# Designing a Minibinder Against a Lipoyl-Binding Domain

Our target is a lipoyl-binding domain-containing protein from Pseudomonadota, possibly one domain of a longer chain.

Target sequence: MADLVVSSGFWVTRMLPEGTVEKWLVADGADVASDDPLVDLRIENQLVRLKSPDTGRLTIFAQQNSIVEPGTVVARVSHA

The binder is a 79-residue minibinder, and it begins as this sequence: MSAEEIKARIAEARRYRREKSQIAYNIKVDYFERVASGEVSEDDSEERARVAREYDENMAAIAAKSPELEELKRLLAEQ

Predicted starting complex, target first:
């Protein structure tokens, strides 16, 4: 089991204190492999793409338009 | 509208969106934890649909607030 976590390193400045989930590239509940691109985030007007931390079943907690901050868990990848 | 009033409106809109996002997140996590514990079956389509509706209502509130936030940001930049 591995959590997909928003890293604080995605913020270059502190002028935009929050980010959003722009788009999921795979469906909730899909089987994914390690390093598969999963989601685009909009942070400081730039897209940041997150990749799967593990191989397994994706559970999405933060769908499109959710607000993200450093430490936000947006999804989980679980082994069956 | 003064710059201070615009900033206050921006803060309020952002707070609203964060609150709705947190509620939606909690609904989703709670549902999947109840499924993992066996309290709720994934085959219970009525419960799954109920959770999806509550989640979607909160996400729609975020989307509805977004144009207002963008307009306020534009107005502030003109000050």
């Amino acid at each position: 089991m591995a959590d997909l976590v928003v890293s604080s390193g995605f913020w270059v400045t502190r002028m935009l204190p929050e980010g959003t989930v722009e788009k999921w590239l795979v469906a909730d509940g899909a089987d994914v492999a390690s390093d598969d691109p999963l989601v685009d985030l909009r942070i400081e007007n730039q897209l940041v793409r997150l990749k799967s931390p593990d191989t397994g079943r994706l559970t999405i907690f933060a769908q499109q338009n959710s607000i993200v901050e450093p430490g936000t868990v947006v999804a989980r990848v679980s082994h069956a | 509208m003064s710059a201070e009033e615009i900033k206050a409106r921006i803060a309020e809109a952002r707070r609203y969106r964060r609150e709705k996002s947190q509620i939606a997140y909690n609904i989703k996590v709670d549902y999947f934890e109840r499924v993992a514990s066996g309290e709720v079956s994934e085959d219970d389509s009525e419960e799954r649909a109920r959770v999806a509706r509550e989640y979607d209502e909160n996400m729609a509130a975020i989307a509805a607030k977004s144009p207002e936030l963008e307009e306020l940001k534009r107005l502030l930049a003109e000050q």

Every structure and every binding outcome in this talk comes from computation; nothing here has been measured in a laboratory.

## 1. R17A, R18Y and I62P

The first candidate carries three changes to the starting design, which serves as our template: R17A and R18Y on the binder's first helix, and I62P on its second. It ranks lower, so the template stays as it is.

In the template, Arg17 and Arg18 both form salt bridges with the target's Glu18 and rest against its Ile67. Ile62 makes only slight contact with the target's Asn65. For the candidate, the model gives no placement we can trust, so the new contacts can't be read. A likely reason for the drop is charge: neither alanine nor tyrosine can pair with Glu18 as arginine does. Proline also tends to disrupt helices, and the three effects can't be separated here.

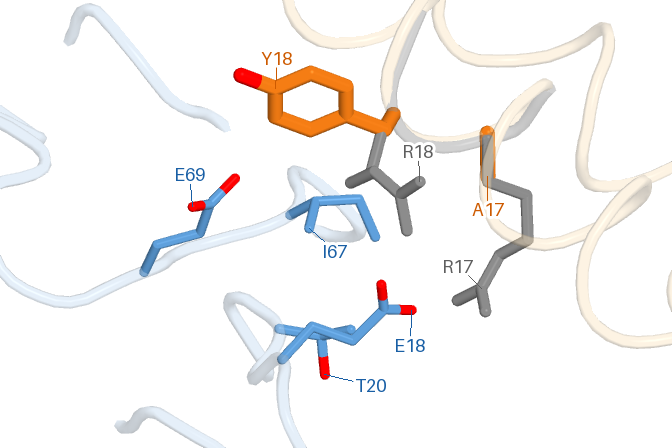
Close-up of R17A and R18Y, with the old side chains in gray, the new ones in orange and the target's Glu18, Thr20, Ile67 and Glu69 in blue. Dashes in these pictures mark polar contacts in a single prediction; some don't hold up in repeat predictions, and the text doesn't count them.

## 2. S21L

One change this time, S21L, in the middle of helix 1. Predicted binding is reduced, and leucine is not kept.

Ser21 is a small residue with two roles in the template: its side chain hydrogen-bonds to the backbone of the target's Ile67, and it sits against that same residue. Leucine is bulkier and has no group that can hydrogen-bond. The candidate has no dependable pose, but the lost hydrogen bond and the added bulk probably both count against it.

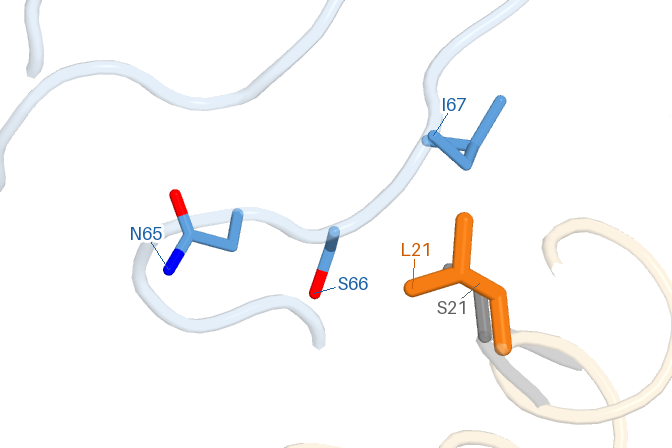
Close-up of S21L, with the target's Asn65, Ser66 and Ile67.

## 3. R14Y, Y25F and M59Q

Here three positions change together: R14Y and Y25F on helix 1, M59Q on helix 2. The candidate ranks lower than the template, which goes forward untouched.

Before the changes, Arg14 lies against the target's Pro17, Tyr25 against its Phe61, and Met59 against its Asn65 and Ser66. Afterwards the model offers no reliable arrangement for any of them. With three changes made at once and no readable contacts, the result can't be pinned on one position.

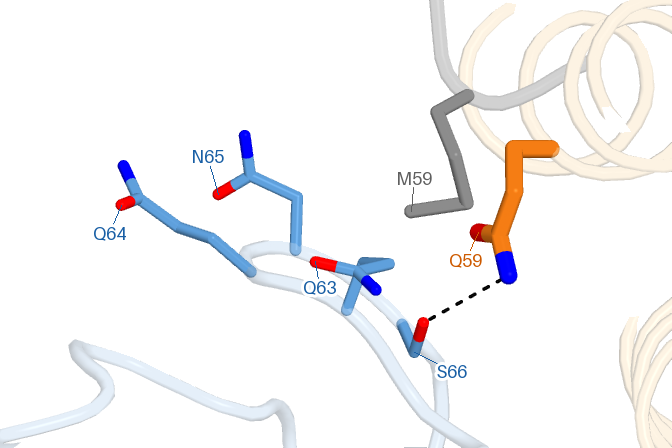
Close-up of M59Q, with the target's Gln63, Gln64, Asn65 and Ser66.

## 4. V29L

V29L is a modest swap on helix 1, one greasy side chain for a slightly larger one. Even so, predicted binding is reduced, and valine stays.

Val29 rests against the target's Phe61, an aromatic residue that suits a hydrophobic neighbor. Leucine is hydrophobic too, so polarity is not the issue. Its different size and shape may fit less well, though without a trustworthy pose that remains a guess.

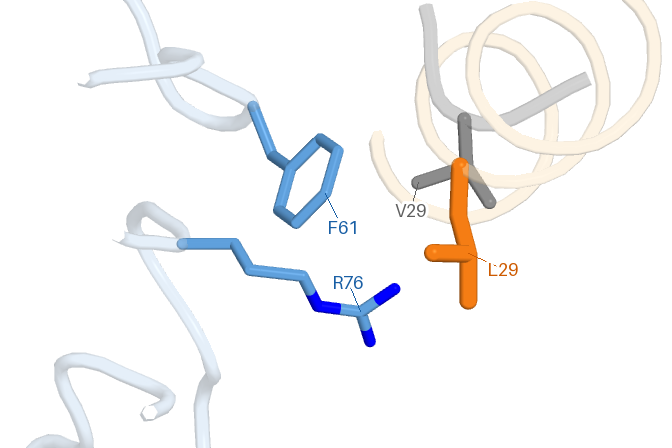
Close-up of V29L, with the target's Phe61 and Arg76.

## 5. K28R and M59H

This candidate pairs K28R on helix 1 with M59H on helix 2. It ranks far higher, and both changes enter the template.

Lys28 already forms a salt bridge with the target's Asp28 and lies along Phe61. Arg28 keeps both contacts and adds a hydrogen bond to the backbone of the target's Ile60. At position 59, methionine touches Asn65 and Ser66, while histidine touches Gln63 and Ser66. Tyr25, itself unchanged, now hydrogen-bonds to the backbone of the target's Val73 and leans on that residue. Arginine's capacity for extra hydrogen bonds while keeping its positive charge plausibly helps, but the two changes arrive together and share the credit.

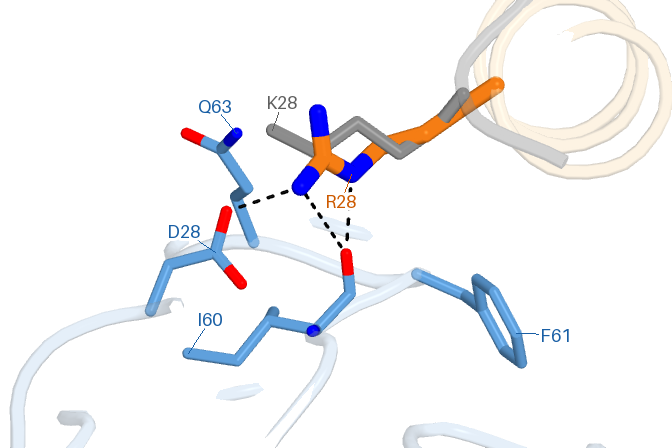
Close-up of K28R, with the target's Asp28, Ile60, Phe61 and Gln63.

## 6. Y25F and R28S

Two helix 1 changes come next, Y25F and R28S. Predicted binding is strongly reduced, so the template keeps Tyr25 and Arg28.

Tyr25 touches the target's Phe61, Ala62 and Val73 and hydrogen-bonds to the backbone of Val73. Phenylalanine keeps the ring but lacks the hydroxyl that could make such a bond. Arg28 holds Asp28 by charge, and serine is short and uncharged. Either loss could hurt. The candidate has no confident pose, and this test alone can't divide the blame.

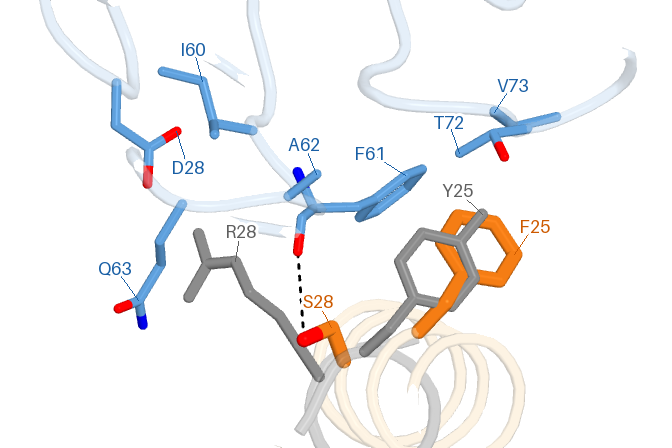
Close-up of Y25F and R28S, with the target's Asp28, Ile60, Phe61, Ala62, Gln63, Thr72 and Val73.

## 7. F32H

F32H replaces a hydrophobic ring on helix 1 with a more polar one. The candidate ranks lower, and phenylalanine remains in the template.

This time the model does place the new side chain, and His32 touches the same two target residues as Phe32 did, Thr59 and Phe61. The list of contacts therefore doesn't explain the drop. One plausible reason is that histidine, being more polar, gains less from lying against Phe61.

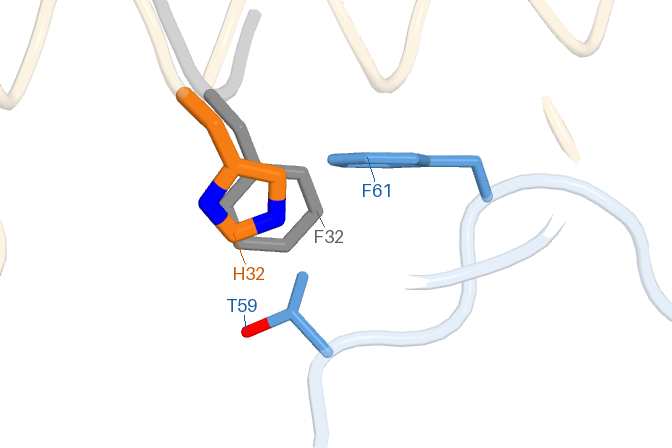
Close-up of F32H, with the target's Thr59 and Phe61.

## 8. Y25R

Position 25 returns with a very different side chain: Y25R, on its own. Predicted binding is greatly improved, and Arg25 joins the template.

The local contacts hardly announce this. Tyr25 gives up its hydrogen bond to the backbone of Val73 and its contacts with Ala62 and Val73; Arg25 keeps Phe61 and picks up the target's Thr72. Other parts of the interface shift as well. The binder's Glu33 forms a salt bridge with the target's Arg76, Arg17 reaches Ile67, and His59 reaches Asn65, while Arg14 loses a salt bridge with Glu18. The new Glu33 pairing may contribute, but the contacts don't fully account for so large a gain.

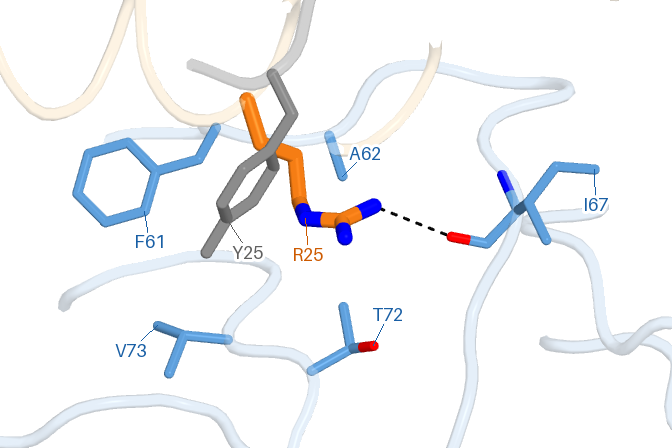
Close-up of Y25R, with the target's Phe61, Ala62, Ile67, Thr72 and Val73.

## 9. S21Y and E33D

The next candidate combines S21Y with E33D, both on helix 1. It ranks far lower, and neither change is kept.

Ser21 still hydrogen-bonds to the backbone of Ile67 and sits against it, and Glu33 pairs with Arg76. Tyrosine has a hydroxyl of its own, but it is much larger than serine. Aspartate keeps the negative charge on a shorter side chain, which may not reach as well. The model settles on no clear pose, so the two effects stay entangled.

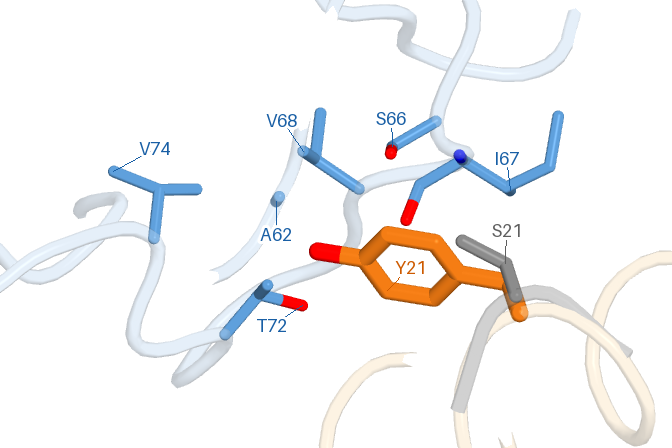
Close-up of S21Y, with the target's Ala62, Ser66, Ile67, Val68, Thr72 and Val74.

## 10. V29I

V29I is another small hydrophobic swap at position 29. Predicted binding is essentially unchanged, and the template keeps its valine.

Ile29 touches the target's Phe61 just as Val29 does. The two side chains are alike in character, both branched close to the backbone, which fits with the near-tie.

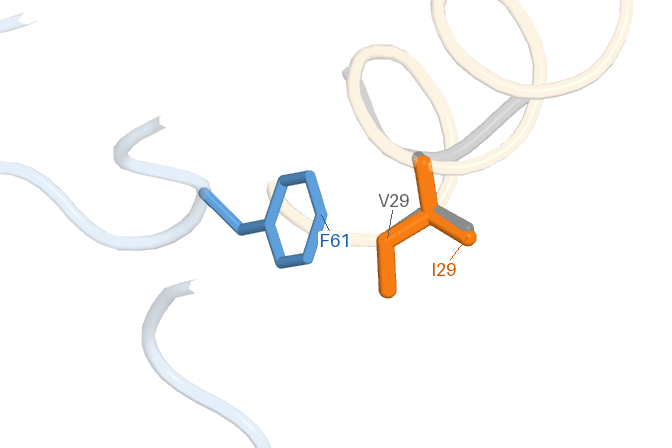
Close-up of V29I, with the target's Phe61.

## 11. S21I

S21I puts a branched hydrophobic residue where serine sits. The candidate ranks far lower, and Ser21 stays.

What is given up is the hydrogen bond from Ser21 to the backbone of Ile67, along with a compact fit beside that residue. Isoleucine can't make the bond and takes more room, which probably explains the fall, although no reliable pose shows where it would go.

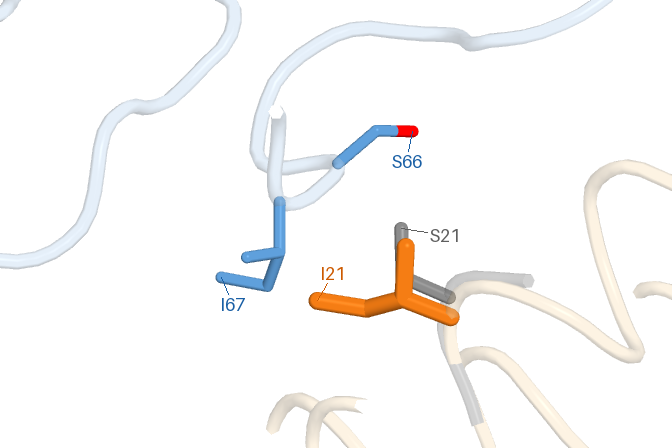
Close-up of S21I, with the target's Ser66 and Ile67.

## 12. R17H and I62M

This pair spans both helices: R17H on the first, I62M on the second. Predicted binding is strongly reduced, and the template is left alone.

Arg17 has a salt bridge with Glu18 and contact with Ile67. His17 keeps Ile67 and gains a hydrogen bond to the backbone of Asn65, but the salt bridge is gone. Met62 touches Asn65 and Ser66 where Ile62 touched Ile67, and nearby His59 loses its contacts with Asn65 and Ser66. Weaker charge pairing with Glu18 is a reasonable suspect, though the changes are not tested apart.

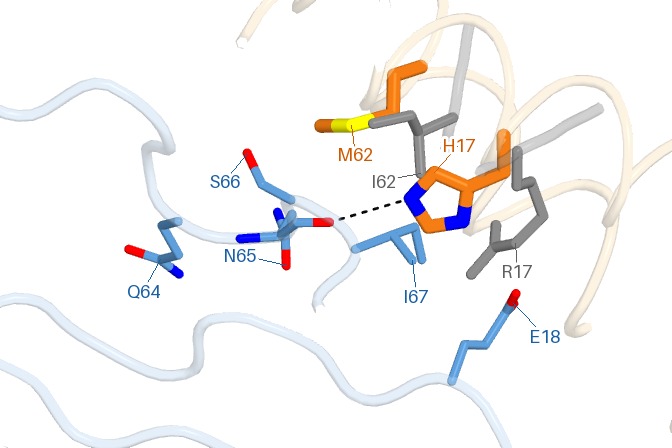
Close-up of R17H and I62M, with the target's Glu18, Gln64, Asn65, Ser66 and Ile67.

## 13. R28S

Now R28S is tried alone. It ranks far lower, and arginine holds its place.

This helps with the earlier pairing of Y25F and R28S: in the present template, the serine change is enough by itself for a large loss. Arg28 bridges to Asp28, hydrogen-bonds to the backbone of Ile60 and lies along Phe61. Serine is probably too short, and has no charge, to replace that set. The candidate's own pose is uncertain.

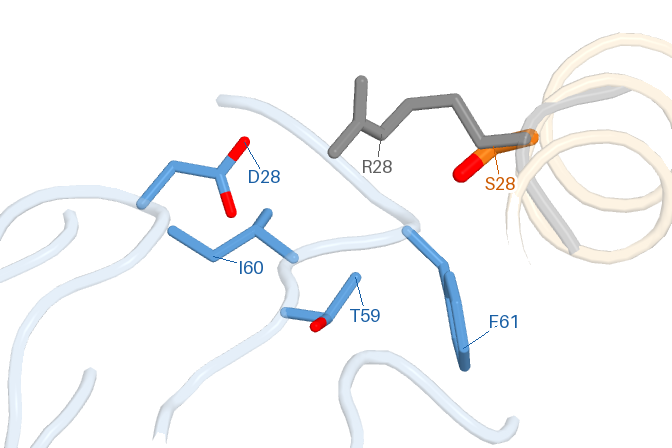
Close-up of R28S, with the target's Asp28, Thr59, Ile60 and Phe61.

## 14. R28E

R28E reverses the charge at the same position. Predicted binding again falls sharply, and the template does not change.

The partner here is the target's Asp28, which is negative. Glutamate would bring like charge toward like, so repulsion is the natural inference, even without a dependable pose to inspect.

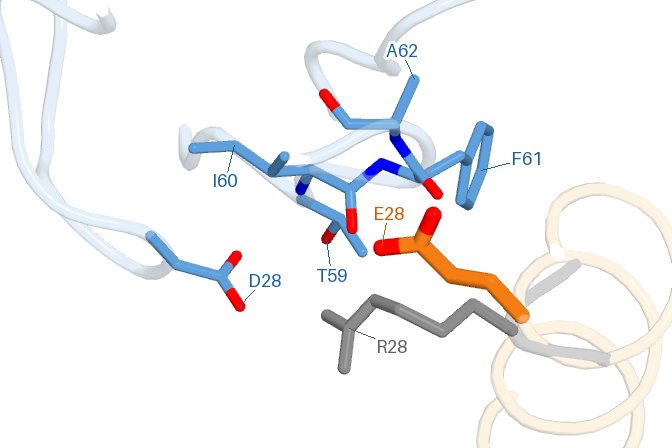
Close-up of R28E, with the target's Asp28, Thr59, Ile60, Phe61 and Ala62.

## 15. H59N, S66Q and E78A

Three helix 2 changes arrive together: H59N, S66Q and E78A. The candidate ranks higher, and all three are carried forward.

Only position 59 meets the target. His59 touches Gln63, Asn65 and Ser66 and hydrogen-bonds to the backbone of Gln64; Asn59 narrows this to Gln63, with a hydrogen bond to it. Residues 66 and 78 have no steady target contact before or after. Elsewhere, Arg14 and Arg18 gain salt bridges with Glu18 and Tyr55 gains a hydrogen bond to the backbone of Phe61, while Arg17 loses its bridge to Glu18 and Ile62 leaves Ile67. The rearranged charge pairs may help, but no single change can claim the gain.

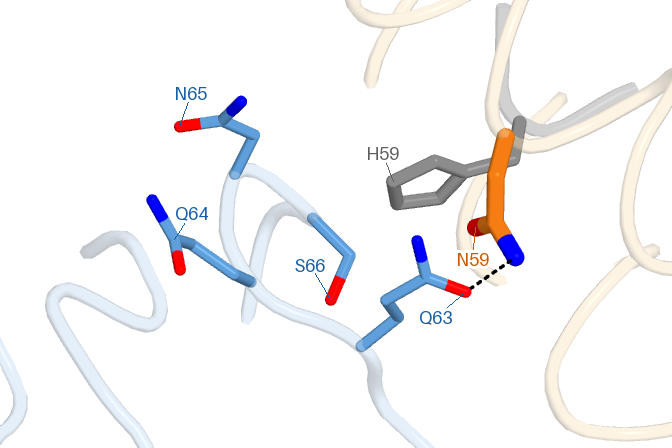
Close-up of H59N, with the target's Gln63, Gln64, Asn65 and Ser66.

## 16. S21M

S21M tests a long, flexible hydrophobic side chain at position 21. The candidate ranks far lower, and serine is retained.

Ser21 touches the target's Ser66 and Ile67 and hydrogen-bonds to the backbone of Ile67. Methionine is larger and poorly suited to replace that bond, a likely cause of the loss, though its pose is not settled.

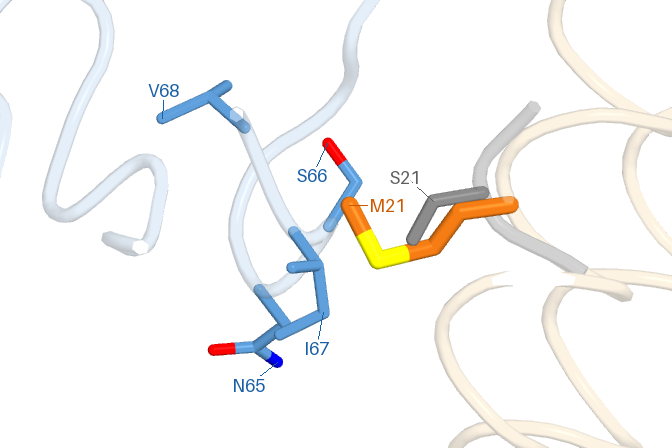
Close-up of S21M, with the target's Asn65, Ser66, Ile67 and Val68.

## The final design

The best design is therefore the template after H59N, S66Q and E78A, which also carries Y25R and K28R. It is predicted to bind far better than the starting design, with a confident modelled interface.

Final sequence: MSAEEIKARIAEARRYRREKSQIARNIRVDYFERVASGEVSEDDSEERARVAREYDENNAAIAAKQPELEELKRLLAAQ

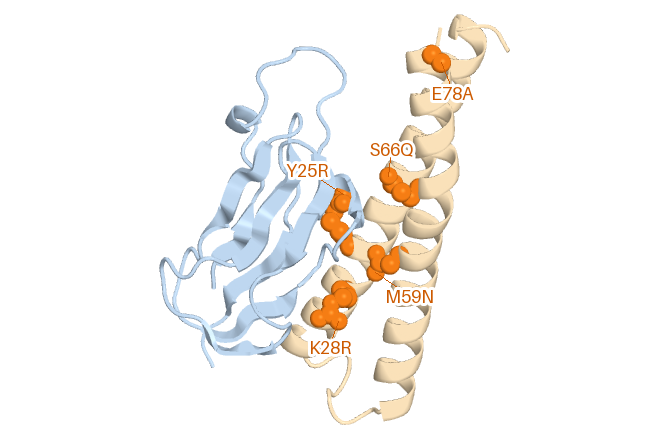
The whole final complex, with the target in pale blue, the binder in pale orange and the side chains that differ from the start as orange spheres.

## What this target wants from a binder

The predictions favor a first helix that carries most of the interface. Position 28 wants a long, positively charged side chain facing the target's Asp28; serine and glutamate each fail there alone, and arginine came in as part of a large gain. Position 21 wants to stay small and able to hydrogen-bond to the backbone of Ile67. Leucine, isoleucine and methionine all lose there, as does tyrosine, though that was tested alongside E33D.

Against the target's Phe61, position 29 accepts valine or isoleucine but not leucine, and position 32 favors phenylalanine over histidine. Position 25 favors arginine over tyrosine, for reasons the contacts only partly show.

Arginines at 14, 17 and 18 suit the acidic Glu18, and Glu33 suits the basic Arg76, but their replacements were only tested in combination, so those lessons are softer. On helix 2, position 59 seems to welcome a polar side chain near Gln63, with the same caution: histidine and asparagine arrived in winning combinations, glutamine in a losing one.

What to avoid is clearer: bulk at position 21, and lost or reversed charge at position 28.